An exposed β-strand poses a particular chemical problem: its backbone needs precisely aligned hydrogen-bond partners, while the side chains around it call for a mix of nonpolar and charged neighbors. This site on PLASTID MOVEMENT IMPAIRED 1 (PMI1) from Arabidopsis thaliana is built from strands and adjoining loops, and the binder is a 120-residue nanobody. Every structure and binding outcome here comes from computational prediction rather than measurement.

Target sequence: LVRIGMQKLSCLLSVEVVAAQNLPASMNGLRLGVCVRKKETKDGAVQTMPCRVSQGSADFEETLFIKCHVYYSPANGKGSPAKFEARPFLFYLFAVDAKELEFGRHVVDLSELIQESVEKMNYEGARVRQWDMNWGLSGKAKGGELALKLGFQI

Starting nanobody: EVQLVESGGGLVQPGGSLRLSCAASGFTISSNYWIGWVRRAPGKGEELVAHISGSFGYASYANSVSGRFTISADISKNTAYLQMNSLRVEDTAVYYCARYSASEYSFDYWGQGTLVTVSS

Residues are numbered sequentially along each chain, not by an antibody scheme. Each trial is compared with the baseline, the best design so far.

## Trial 1: Y105V

Applied to this binder, Y105V is predicted to be detrimental to binding. Tyr105, in the nanobody's CDR3 loop, rests against target Phe94, Val96 and Lys99 and hydrogen-bonds to that lysine. Valine is shorter and lacks a hydroxyl, which may matter in this design, but the variant cannot be placed reliably on the target, so its contacts are unknown. Tyrosine stays.

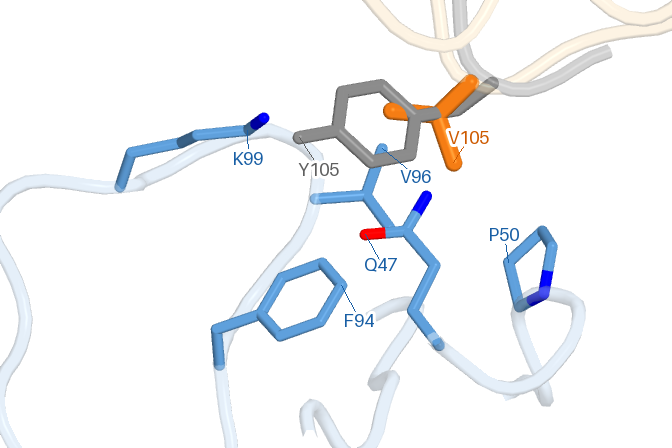
Y105V, with the old side chain in gray, the new one in orange, and target Gln47, Pro50, Phe94, Val96 and Lys99 in blue. These views use one predicted model apiece and draw its polar contacts as dashes; a bond that most other predictions lack is treated as absent in the text.

## Trial 2: G57E

With G57E, the binder is expected to hold more tightly than the baseline. Gly57 in CDR2 only grazes target Lys67. Glutamate forms a salt bridge with target Lys38, and its backbone hydrogen-bonds to that of Lys67. Both charge pairing and the added backbone link plausibly contribute. G57E joins the baseline.

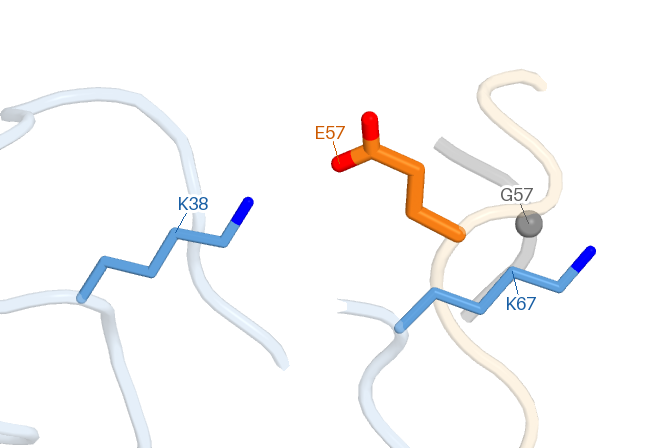
G57E with target Lys38 and Lys67.

## Trial 3: Y105W

The prediction for Y105W is a setback. Tryptophan keeps tyrosine's contacts with target Gln47, Phe94 and Val96 but loses Lys99. Elsewhere, binder His51 and Tyr100 gain hydrogen bonds to Gln47, while binder Glu57 loses its salt bridge and binder Asn63 its contact with target Glu62. The larger ring may shift how the nanobody sits. The mutation is dropped.

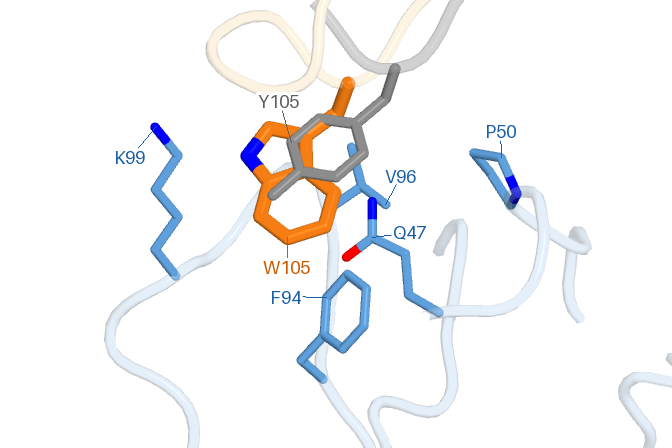
Y105W beside target Gln47, Phe94, Val96 and Lys99.

## Trial 4: A59N

A59N leaves predicted affinity about where it is. Either residue at this CDR2 position pairs its backbone with that of target Phe65. Around it, contacts are traded: binder Tyr58 and Ser60 reach target Leu64, and Tyr58 moves its hydrogen bond from target Gly44 to Gln47, while binder Trp34 leaves Gln47 and binder Glu57 loses its salt bridge. These changes may roughly cancel. Alanine stays.

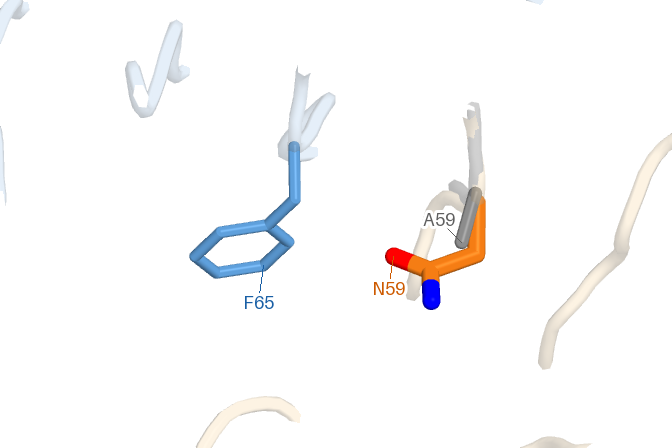
A59N beside target Phe65.

## Trial 5: A59T

Carrying A59T, the binder forms a stronger modelled interaction than the baseline does. The backbone bond to target Phe65 persists, and binder Asn63 gains a hydrogen bond to target Glu61. Threonine branches at its β-carbon and favors extended conformations, so it may steady the paired strand better than alanine or asparagine. A59T is carried forward.

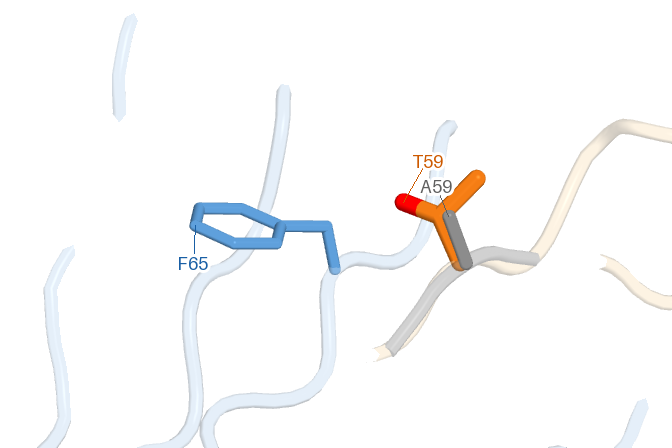
A59T beside target Phe65.

## Trial 6: A102S

With A102S, computed binding is essentially flat against the baseline. Ala102 in CDR3 has no consistent partner on the target, and serine only brushes target Gln47. The added hydroxyl seems to find little to do, and the baseline is unchanged.

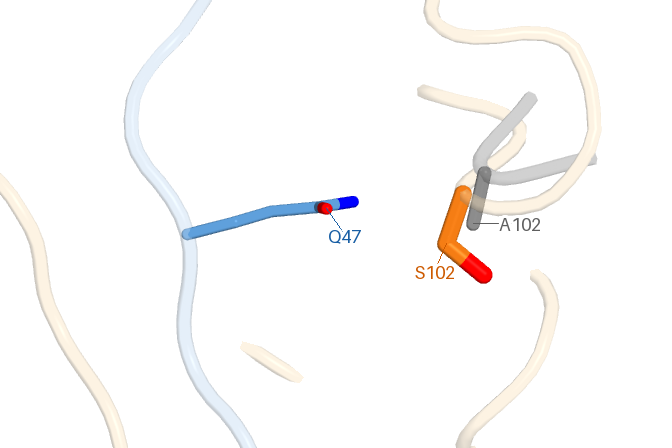
A102S near target Gln47.

## Trial 7: Y105F

Y105F is predicted to be neutral for binding. Phenylalanine still lies against target Gln47, Phe94 and Val96, and exchanges Lys99 for Pro50. The backbone of binder Ala102 gains a hydrogen bond to Gln47, while binder Asn63 loses one to target Glu61. The tyrosine hydroxyl thus appears dispensable here, but with no advantage in removing it, Tyr105 stays.

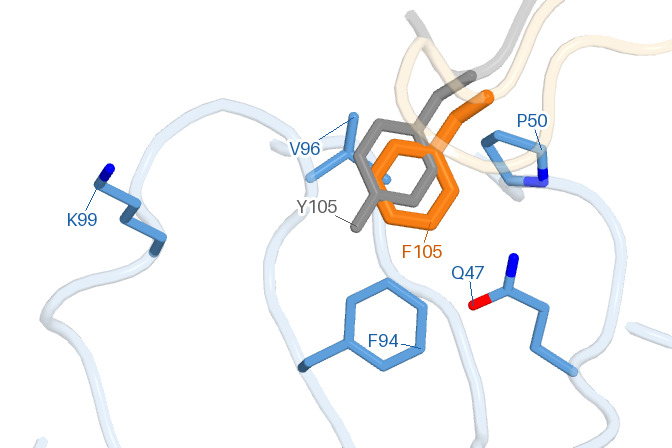
Y105F with target Gln47, Pro50, Phe94, Val96 and Lys99.

## Trial 8: T59D

The T59D variant is expected to bind more loosely than the baseline. Aspartate preserves the backbone bond to target Phe65, but binder Asn63 loses the hydrogen bond to target Glu61 that came with threonine. New contacts from binder His51, Ser60 and Tyr100 to target Glu62, Leu64 and Pro50, respectively, apparently fail to compensate. Aspartate is a poor strand former, but so is the tolerated asparagine, so its charge may also matter near this acidic stretch of the target. Threonine is kept.

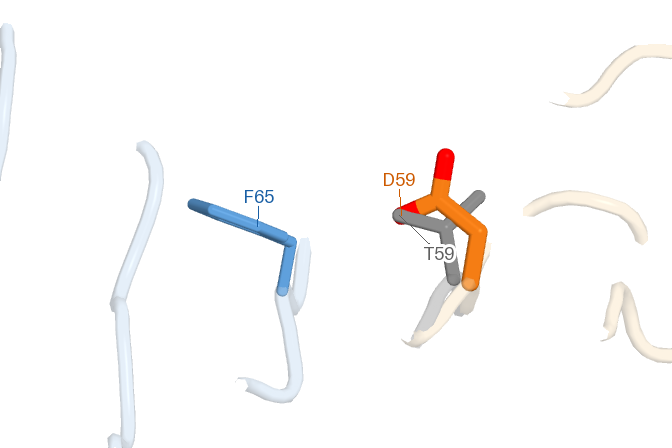
T59D beside target Phe65.

## Trial 9: A102P

A102P comes out as a predicted improvement. Where alanine has no lasting contact, proline makes only a glancing one with target Gln47, although binder Tyr100 gains a hydrogen bond to that glutamine. Direct packing explains little. Proline restricts backbone rotation, as alanine and serine do not, and may hold CDR3 in a suitable shape. A102P enters the baseline.

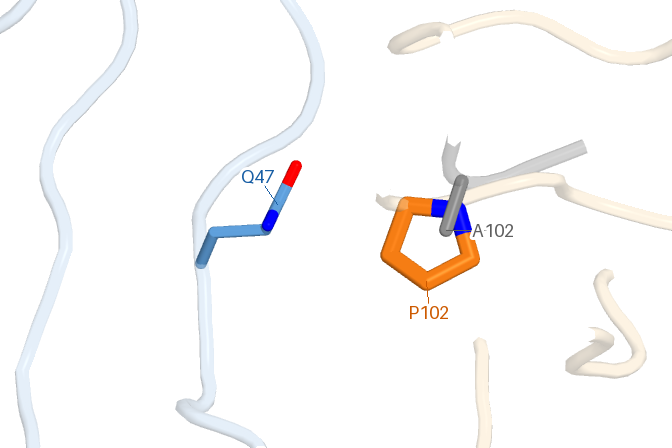
A102P near target Gln47.

## Trial 10: Y105L

Y105L sharply weakens predicted affinity. Tyrosine spans target Gln47, Phe94, Val96 and Lys99, whereas leucine reaches only Val96. The losses spread: binder His51 and Asn63 give up hydrogen bonds to the backbones of target Gln47 and Thr63, respectively, and binder Glu57 loses its salt bridge. In this baseline, the ring may help seat the rest of the interface. Leucine is not kept.

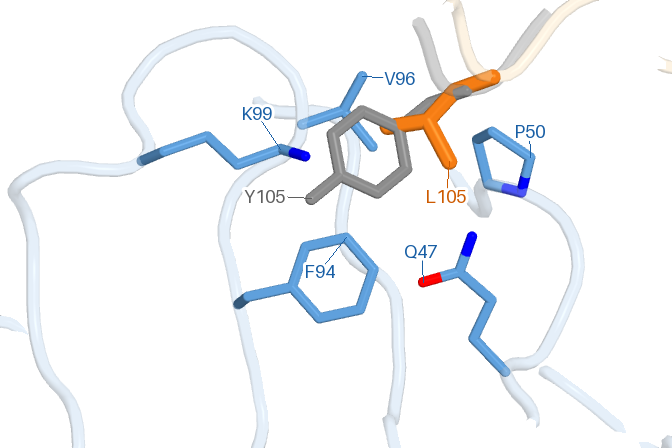
Y105L with target Gln47, Phe94, Val96 and Lys99.

## Trial 11: H51R+F56G

Carrying H51R+F56G, both in CDR2, the binder forms a far stronger modelled interaction than the baseline does. Arg51 retains histidine's hydrogen bond to the backbone of target Gln47 and its contact with Met49, and its long, positive side chain adds a salt bridge to target Glu62. Binder position 56 only skims target Lys67, as phenylalanine or as glycine.

Binder Trp34, Ser60 and Tyr105 also gain contacts with target Val46, Leu64 and Pro50, respectively, while binder Tyr100 loses its bond to Gln47. The salt bridge is an attractive explanation, but glycine may also relax the loop, and neither mutation is tested alone. Both are carried forward.

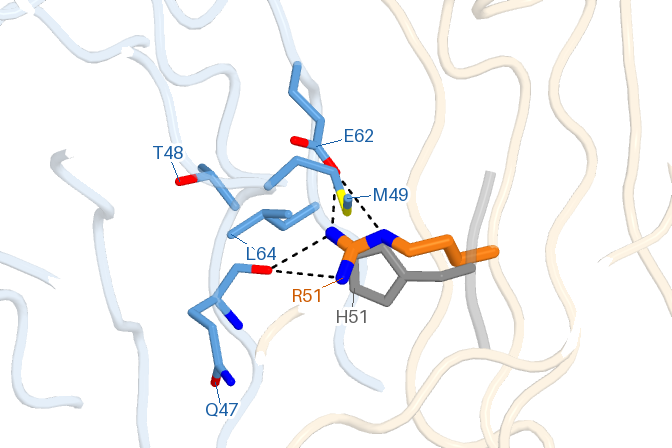
H51R with target Gln47, Met49, Glu62 and Leu64.

## Trial 12: Y105V

With Y105V, computed binding is about level with the baseline. Valine touches only target Pro50, giving up Gln47, Phe94, Val96 and Lys99, while binder Glu57 settles against target Lys67. Compare trial 1, where the same mutation is a setback. The mutations adopted since may anchor the nanobody well enough that it depends less on this ring, a reminder that a mutation's effect depends on its background. The baseline retains tyrosine.

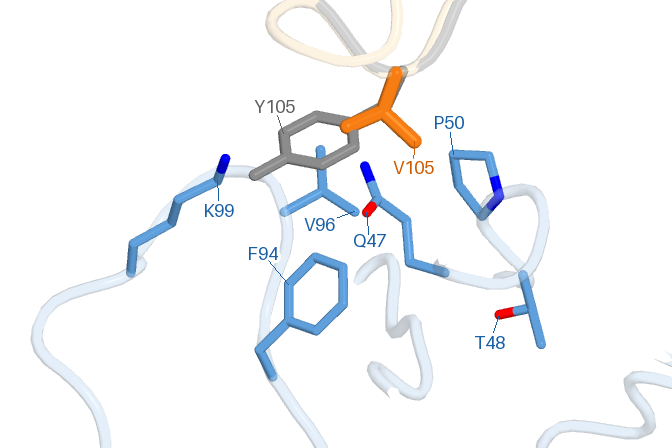
Y105V with target Gln47, Pro50, Phe94, Val96 and Lys99.

## Trial 13: Y100L

Y100L is predicted to harm binding. Both side chains at this CDR3 position lie against target Met49, so the local contact does not explain the result. Farther away, binder Leu48 loses contact with target Met49 and Glu62, and binder Ser60 stops packing against Glu62, despite gains by binder Glu57, Asn63 and Tyr105. The aromatic ring may support the arrangement around the methionine. Tyr100 stays.

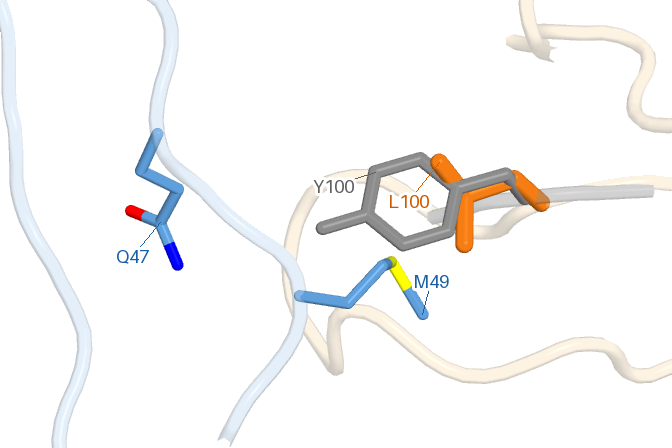
Y100L with target Gln47 and Met49.

## Trial 14: Y105M

The Y105M variant is expected to bind on a par with the baseline. Methionine keeps contact with target Gln47, Pro50, Phe94 and Val96, losing Lys99, and binder Asn63 adds a hydrogen bond to the backbone of target Glu62. A flexible nonpolar chain can cover much of the ring's footprint, though valine's result suggests that this baseline is simply tolerant here. The mutation is not adopted.

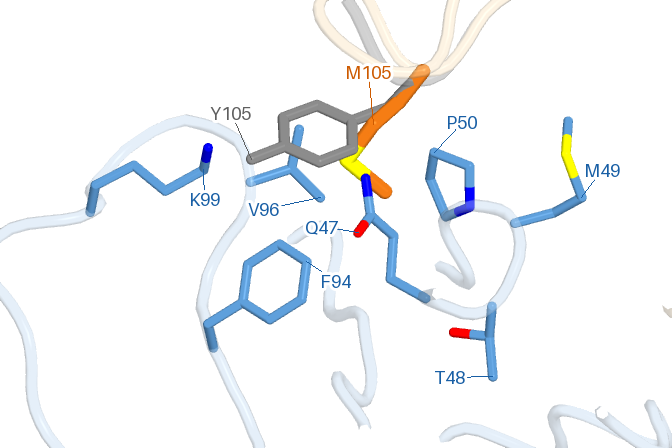
Y105M with target Gln47, Pro50, Phe94, Val96 and Lys99.

## The resulting design

The best design is the one from trial 11. It carries H51R+F56G+G57E+A59T+A102P and is predicted to bind far better than the start, with a confidently modelled interface.

Final nanobody: EVQLVESGGGLVQPGGSLRLSCAASGFTISSNYWIGWVRRAPGKGEELVARISGSGEYTSYANSVSGRFTISADISKNTAYLQMNSLRVEDTAVYYCARYSPSEYSFDYWGQGTLVTVSS

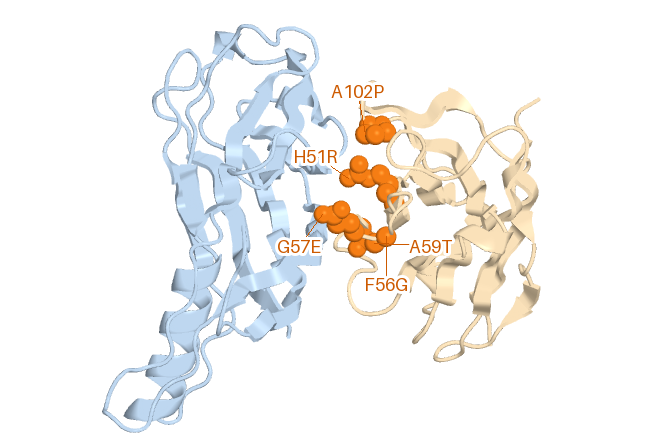
The whole complex, with the target in pale blue, the binder in pale orange, and side chains that differ from the start as orange spheres.

## What this target wants

The predictions favor a binder that pairs backbone to backbone with the target's strand: binder Glu57, Thr59, Tyr61 and Asn63 meet target Lys67, Phe65, Thr63 and Glu61, respectively. Along that stretch of the binder, strand-forming threonine does best at 59, and glutamate at 57 complements target Lys38. Arginine at binder position 51, facing target Glu62, is favored together with glycine at 56.

Nonpolar packing completes the modelled interface, with binder Trp34 and Tyr58 on target Val46, and binder Leu48, Tyr100 and Phe107 around target Met49. Of these binder residues, only Tyr100 is varied, and it outperforms leucine. Elsewhere in CDR3, the predictions favor proline at 102 and make tyrosine the dependable choice at 105, with phenylalanine comparable where tried. They argue against aspartate at 59 and against tryptophan or leucine at 105. Valine and methionine at 105 look tolerable in the final background, but that tolerance should not be assumed in a design with weaker predicted binding.